# Reading a nanobody interface on a Neisseria phage associated protein

A phenylalanine projecting from a helix is the landmark of this site on a phage associated protein from Neisseria. Around it lie other hydrophobic side chains, strands and loops bearing aspartates.

Target sequence: METKYFVSYDGNRYGLFDTLELAEYYILKKMGWTDSKIADDWAFVKKEARKYGGDPFSSNGRHSLWVIGELKLSDGLILEVDGMPFDDFIEFIGEERGTEEFAEMKRRMVRYFLEGRNGQ

Starting nanobody (VHH) sequence: EVQLVESGGGLVQPGGSLRLSCAASGRTSGIRIFAWYRQAPGKGRELVAGIKGDGGTKYADSVKGRFTISRDNAKNTLYLQMNSLRPEDTAVYYCAASVYGGSSSHISIGALKIYWGQGTLVTVSS

Predicted starting complex, target first:
Amino acid sequence: METKYFVSYDGNRYGLFDTLELAEYYILKKMGWTDSKIADDWAFVKKEARKYGGDPFSSNGRHSLWVIGELKLSDGLILEVDGMPFDDFIEFIGEERGTEEFAEMKRRMVRYFLEGRNGQ
Amino acid sequence: EVQLVESGGGLVQPGGSLRLSCAASGRTSGIRIFAWYRQAPGKGRELVAGIKGDGGTKYADSVKGRFTISRDNAKNTLYLQMNSLRPEDTAVYYCAASVYGGSSSHISIGALKIYWGQGTLVTVSS
């Protein structure tokens, strides 16, 4: 069983990363941060945002469209999305178990999470 | 980040009622879906009820007709009204919320981040 981190922006999946730090680095580079700014400032910015339940990727105090989520995998199969069992996640987003709509949504989400754009 | 804080749990006799609340704070503008989950001792976490941004609701079969989920969008607060409580409803109840980060049709699912509260204990005991 392994954990991967997905990155999305405005509903588009941009990468799947082995560590939270790699996912954060990807976002920060997309936001225009230099390696020196990341090294100097990111830990503090993240700590301050966590203190208030804020978005560390916000540049103006407003909700950003960047999302990092967590997948648990076993042998390439999705077990959990953000701690929610995958079938529960599919049902949570609106498709009832035992329907063709559920099966189709599950296939769509597998493609989304596993076949989305890499964070290059 | 979003923080979720549950309240309203306690000890109640079978047949009684409780109302759980889940107050969301922090970056709450993207919250589209709320849910209540519960975890009894030694068991997995299971869905109890969910509510979507359009008001659509879902319930576990074991609670249909007894529990009602609702939300107050102005207060970013989720509620669970629990009536006709039974001993098997004894569990830690968790609030979960999804933060919606994109257009609904393409990625309402993939842009979602799930946040969890720390739970509130409900004990139903005769």
């Amino acid at each position: 069983m392994e954990t991967k981190y997905f990155v999305s922006y405005d509903g588009n999946r941009y990468g799947l990363f082995d560590t939270l730090e790699l996912a954060e680095y990807y976002i920060l580079k997309k936001m225009g941060w230099t390696d020196s700014k990341i090294a100097d400032d990111w830990a503090f910015v993240k700590k301050e945002a966590r203190k208030y339940g804020g978005d560390p990727f916000s540049s103006n105090g407003r909700h950003s469209l960047w999302v990092i989520g967590e997948l648990k995998l076993s042998d390439g199969l999705i077990l959990e999305v953000d701690g929610m069992p995958f079938d529960d996640f599919i049902e949570f987003i609106g498709e009832e178990r035992g329907t063709e709509e559920f099966a189709e949504m599950k296939r769509r989400m597998v493609r989304y999470f596993l076949e989305g754009r890499n964070g290059q | 980040e979003v923080q979720l804080v549950e309240s309203g749990g306690g000890l109640v006799q079978p047949g009684g009622s409780l109302r759980l609340s889940c107050a969301a704070s922090g970056r709450t503008s993207g919250i589209r879906i709320f849910a209540w989950y519960r975890q009894a001792p030694g068991k997995g976490r299971e869905l109890v009820a969910g509510i979507k941004g359009d008001g659509g609701t879902k319930y576990a079969d074991s609670v249909k007709g007894r529990f009602t989920i609702s939300r107050d969008n102005a207060k970013n607060t989720l509620y669970l009204q629990m009536n006709s409580l039974r001993p098997e409803d004894t569990a830690v109840y968790y609030c979960a919320a999804s933060v919606y980060g994109g257009s609904s049709s393409h990625i309402s699912i993939g842009a979602l981040k799930i946040y969890w509260g720390q739970g509130t204990l409900v004990t139903v005991s005769s």

All structures and binding effects described here are computed rather than measured. Numbering runs sequentially along each chain, not by an antibody scheme. Each variant mutates the best design so far and is compared with it.

## The target's D82 loop and F92 helix

What happens with I to V at position 33 in CDR1, plus I to P at position 107 and K to R at position 113 in CDR3?

Prediction: The modelled interaction gets weaker. Originally, binder I33 rests on target F92, I107 has no stable partner, and K113 meets target V67 and forms a salt bridge with D82. The variant cannot be placed reliably, so the cause is unclear.

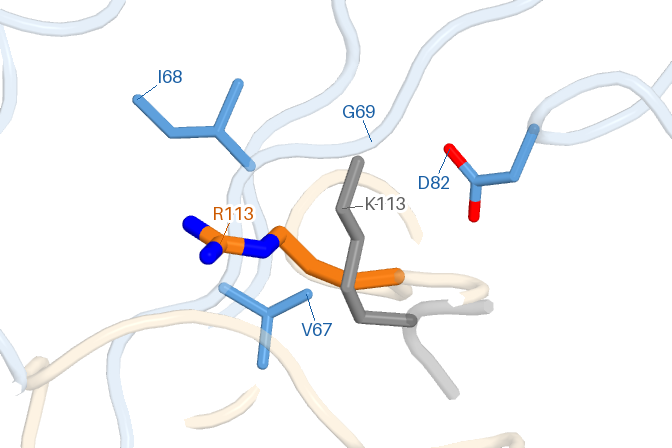
K to R at position 113, overlaid on the earlier pose near target V67 and D82, with the old side chain gray, the new orange and target residues blue. Throughout, dashed lines are the polar contacts of just the one model drawn; only those that persist from model to model count as bonds in the text.

How does I to S at position 114 in CDR3 fare?

Prediction: It is predicted to impair binding. Binder I114 hydrogen-bonds to target D82 through its backbone and lies against D82 and F92. Serine's placement is uncertain, but its small polar side chain probably sacrifices hydrophobic packing.

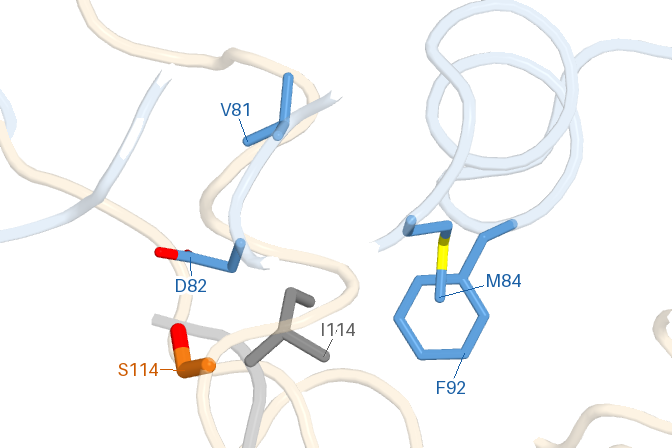
I to S at position 114, overlaid on the earlier pose near target D82, M84 and F92.

What about I to M at position 33, K to Q at position 52 in CDR2 and I to L at position 114?

Prediction: This variant underperforms in silico. Both original isoleucines touch target F92, while binder K52 grazes target G94. Methionine and leucine remain hydrophobic, so shape may matter, though no dependable pose supports that inference.

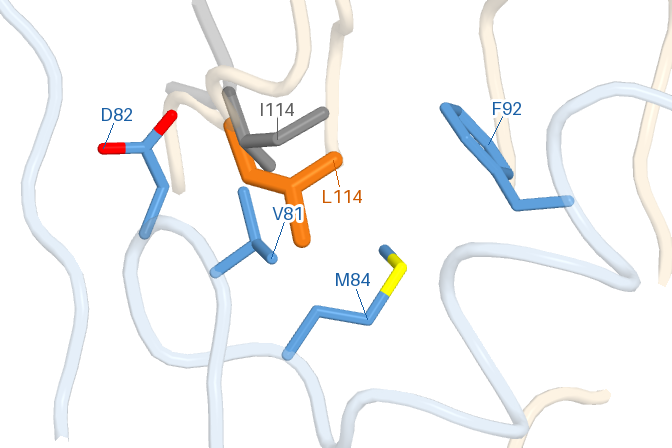
I to L at position 114, overlaid on the earlier pose near target D82, M84 and F92.

## CDR3 between the target's D10 loop and hydrophobic patch

What does G to R at position 102 do?

Prediction: Modelled binding is essentially unchanged, and the starting design stays. Glycine skims target D10 and G11, whereas R102 hydrogen-bonds to D10 through its backbone, which requires no positive charge. Binder I33 also gains contact with target I93.

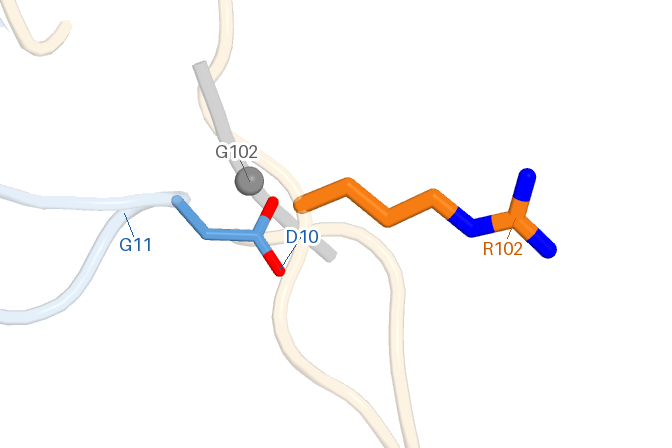
G to R at position 102, beside target D10 and G11.

What follows from S to L at position 98, G to R at position 101 and I to V at position 114?

Prediction: The modelled interaction gets much stronger, and all three mutations are carried forward. Where S98 touches target F92, L98 reaches F89 and I93. Binder V114 keeps the backbone bond to target D82 and trades F92 for M84 and F89. Binder G101 brushes target D10, G11 and L65, while R101 has no consistent partner in this model.

The pose also shifts: framework Y37 meets target P85 and hydrogen-bonds to D88, and framework L47 reaches target F92. Better seating on the hydrophobic patch is a plausible explanation, but no single mutation can take the credit.

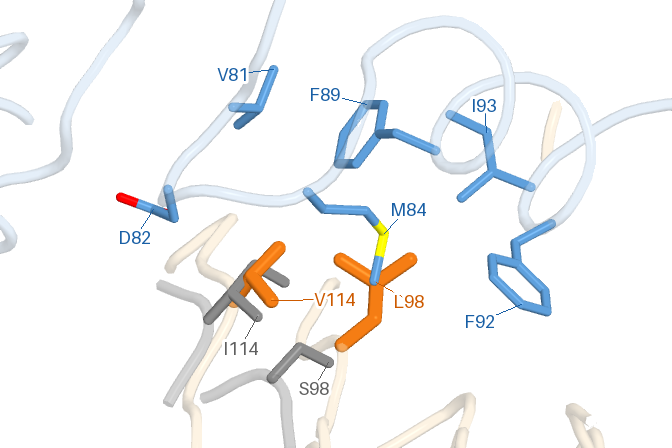
I to V at position 114 and S to L at position 98, among target D82, M84, F89, F92 and I93.

How does the design respond to A to L at position 35 in CDR1, I to H at position 109 and K to M at position 113?

Prediction: The set is predicted to weaken binding greatly. Beforehand, binder A35 sits against target F92, and I109 grazes target G11. Binder K113 touches target V67, bonds to the I68 backbone and pairs with D82. No reliable pose emerges, but methionine cannot make lysine's salt bridge, and leucine may crowd F92.

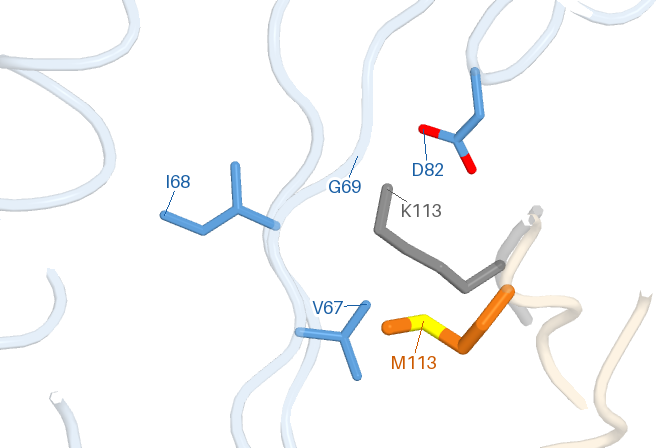
K to M at position 113, overlaid on the earlier pose near target V67, I68 and D82.

What is the effect of G to E at position 53 in CDR2, with Y to N at position 100 and A to F at position 111 in CDR3?

Prediction: Together they are predicted to improve binding, giving a new best design so far. Binder F111 lies against target D10 and G11, where alanine only skims G11 and V67. N100 gives up tyrosine's contact with target I93, and position 53 has no lasting contact before or after.

Elsewhere, binder L98 gains target M84, and binder E1 reaches target G53, although near the like-charged D55. These mixed changes do not reveal which mutation helps.

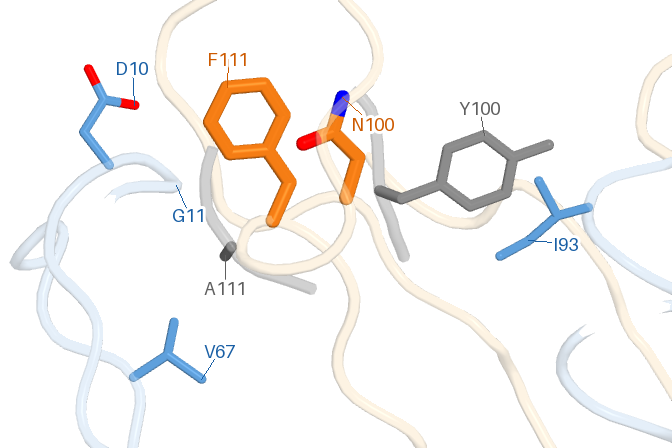
A to F at position 111 and Y to N at position 100, with target D10, G11, V67 and I93.

## CDR1 and CDR3 across the target's strands and helices

What comes of I to N at position 33, R to L at position 101 and S to T at position 108?

Prediction: Computed binding holds about level, so the mutations are not kept. In the best design so far, R101 forms a salt bridge with target D55, bonds to the S64 backbone and touches V67. Leucine retains only V67.

Binder N33 keeps isoleucine's contact with target F92 and adds a bond to its backbone, while T108 reaches target G11, unlike serine. These gains may offset the losses, which include the bond from binder S103 to target D10.

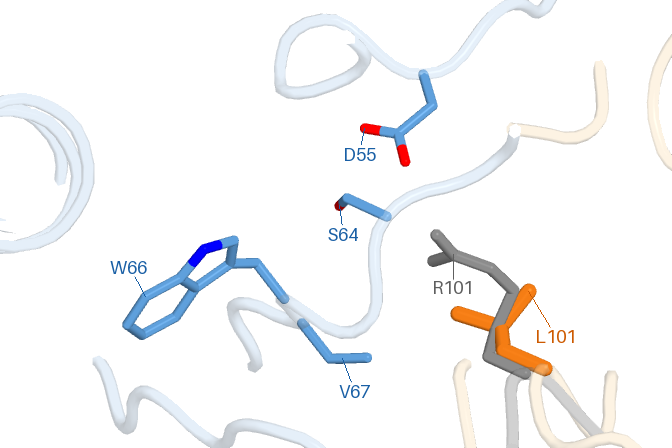
R to L at position 101, near target D55, S64, W66 and V67.

Does I to V at position 109 matter?

Prediction: It makes little difference in silico, and isoleucine stays. Binder I109 now lies against target M109, Y112 and F113, whereas the shorter valine reaches only M109. Binder L112 also loses target I93. The extra reach appears dispensable.

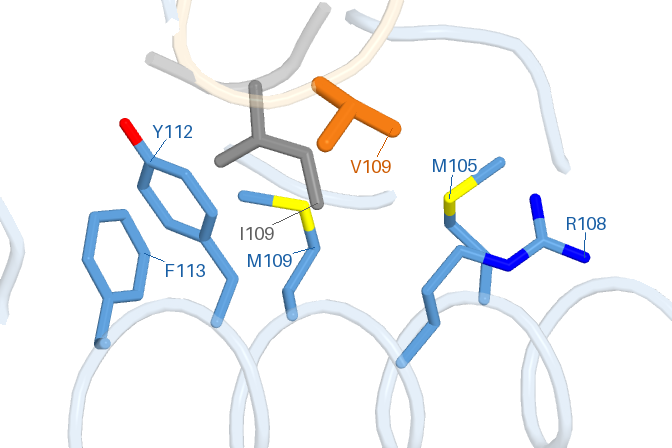
I to V at position 109, facing target M109, Y112 and F113.

How do I to W at position 33, F to S at position 111 and V to Y at position 114 perform together?

Prediction: The modelled interaction gets far weaker. Binder W33 still touches target F92, and Y114 keeps valine's partners, target D82, M84 and F89. S111 replaces ring packing with a hydrogen bond to the target G11 backbone. However, binder A35 loses target F92, and L98 loses target M84 and F89, suggesting that the bulky new rings hold their neighbors off the patch.

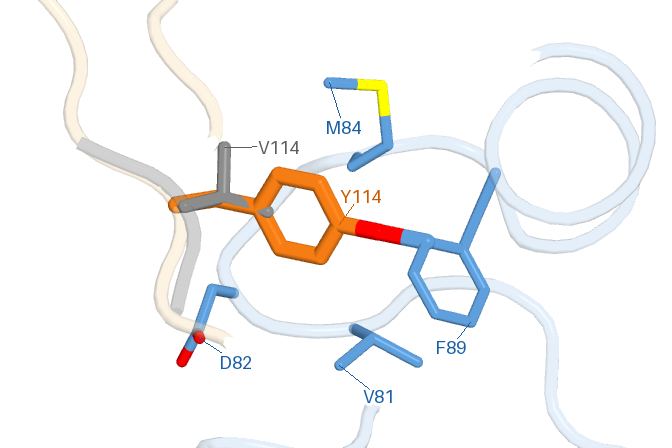
V to Y at position 114, among target V81, D82, M84 and F89.

What if V to Y at position 114 accompanies R to T at position 27 in CDR1 and F to R at position 111?

Prediction: This combination is predicted to impair binding severely. It replaces the side chain on target H63 (binder R27), the ring on target D10 and G11 (F111) and the compact valine on target M84 and F89. Tyrosine may again be too large, but without a trustworthy pose that remains conjecture.

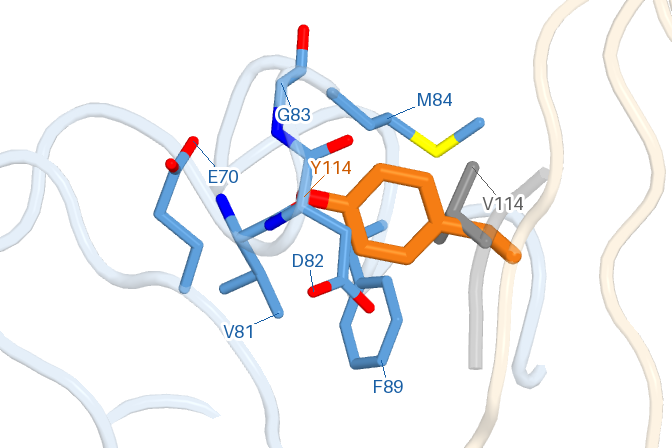
V to Y at position 114, overlaid on the earlier pose near target D82, M84 and F89.

## Around the target's G11 and V67

What results from I to N at position 33, R to L at position 101 and F to D at position 111?

Prediction: The modelled interaction stays about as strong, and nothing is carried forward. Binder N33 again bonds to the target F92 backbone, and L101 keeps only target V67. D111 bonds to the target G11 backbone but sits near the negative D10. Binder L47 and K58 lose target F92. The aromatic ring at position 111 seems unnecessary.

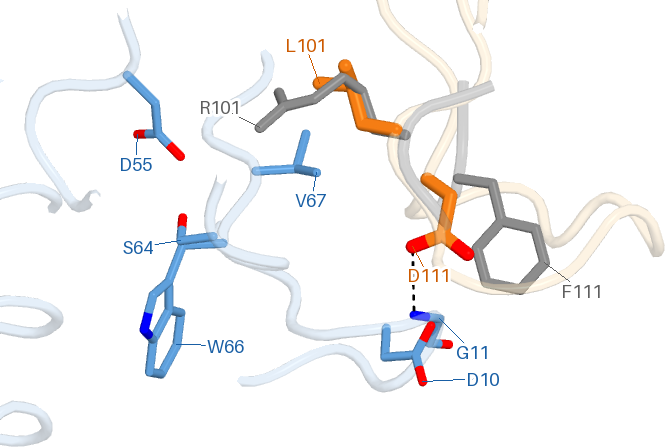
R to L at position 101 and F to D at position 111, with target D10, G11, D55 and V67.

Where do A to E at position 35, G to A at position 50 in CDR2 and F to R at position 111 lead?

Prediction: The variant underperforms by a wide margin in silico. Before mutation, binder A35 contacts target F92, G50 just brushes that ring, and F111 meets target D10 and G11. The new pose is unresolved, though burying a charged glutamate against F92 would plausibly be costly. Arginine at position 111 may also contribute.

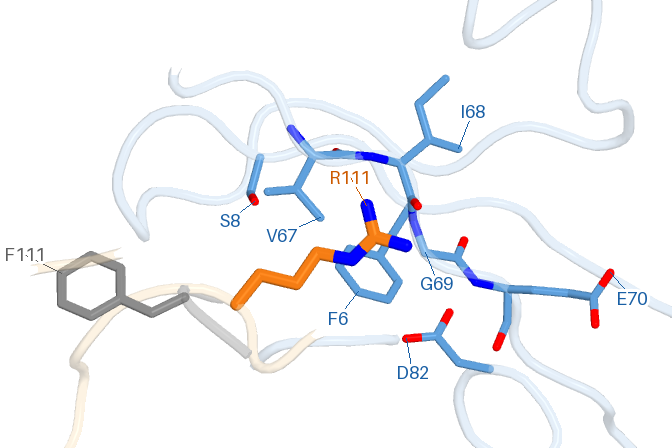
F to R at position 111, overlaid on the earlier pose near target F6, S8, V67 and D82.

What does F to A at position 111 do alone?

Prediction: It is predicted to strengthen binding and is kept. Alanine gives up the ring's packing against target D10 and G11, only grazing S8, G11 and V67, while binder L98 loses target M84 and F92. The contacts do not explain the gain. The reversal does suggest that the earlier improvement comes from binder E53, N100 or both, rather than F111.

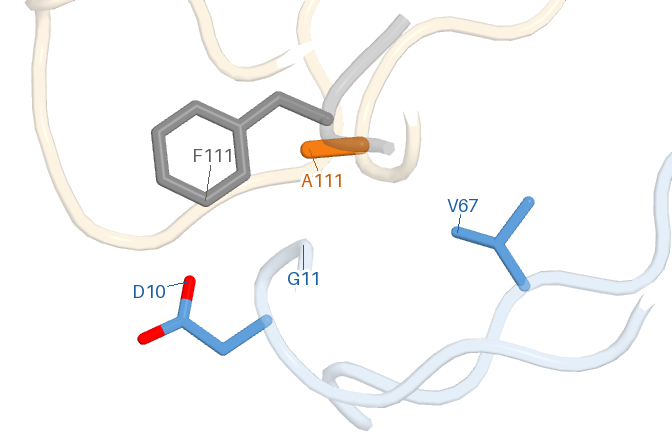
F to A at position 111, beside target D10, G11 and V67.

How does a variant with R to Y at position 101, L to Y at position 112 and K to R at position 113 compare?

Prediction: These mutations are predicted to weaken binding. Binder Y101 keeps target V67 but loses arginine's salt bridge to D55 and bond to the W66 backbone. Binder Y112 touches target F89 and I93, as leucine does, and R113 preserves lysine's bonds to target I68 and D82 while adding packing.

Binder E1 and Q3 also lose packing against target G53. The missing salt bridge may not be the whole cause, since the L101 variants lack it and hold level.

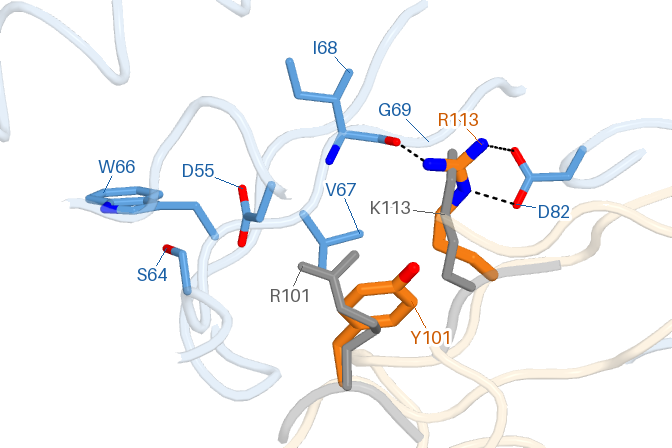
K to R at position 113 and R to Y at position 101, near target D55, W66, V67, I68 and D82.

## The whole interface

The best design overall is the variant that restores A111, and it far outperforms the start in silico. It carries G to E at position 53, S to L at position 98, Y to N at position 100, G to R at position 101 and I to V at position 114.

Final sequence: EVQLVESGGGLVQPGGSLRLSCAASGRTSGIRIFAWYRQAPGKGRELVAGIKEDGGTKYADSVKGRFTISRDNAKNTLYLQMNSLRPEDTAVYYCAALVNRGSSSHISIGALKVYWGQGTLVTVSS

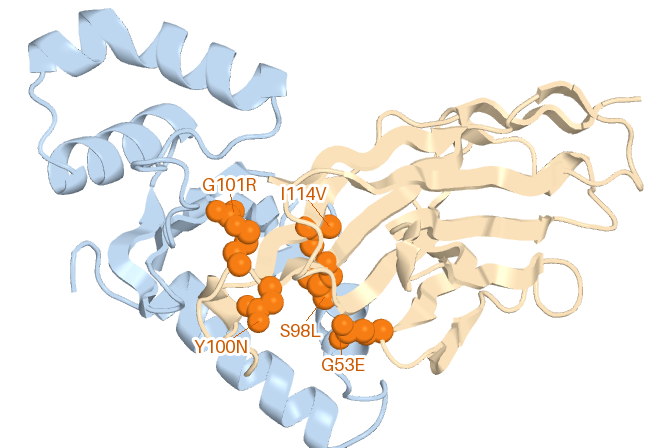
The final complex, with the target pale blue, the binder pale orange and side chains that differ from the start as orange spheres.

The predictions favor covering the target's hydrophobic patch of M84, F89, F92 and I93 with modest aliphatic side chains at binder positions 98, 112 and 114, supported by framework Y37, L47 and W116. Binder I33 and the small A35 sit against target F92. Target D82 is the polar anchor, taking a salt bridge from binder K113 and hydrogen bonds from W116 and the V114 backbone.

Binder positions 101 and 109 appear more forgiving, and alanine is preferred to phenylalanine at 111. The models argue against serine at 114. Less certainly, because the mutations come in groups, they also disfavor tyrosine there, bulk or charge at 35, arginine at 111 and loss of the positive charge at 113.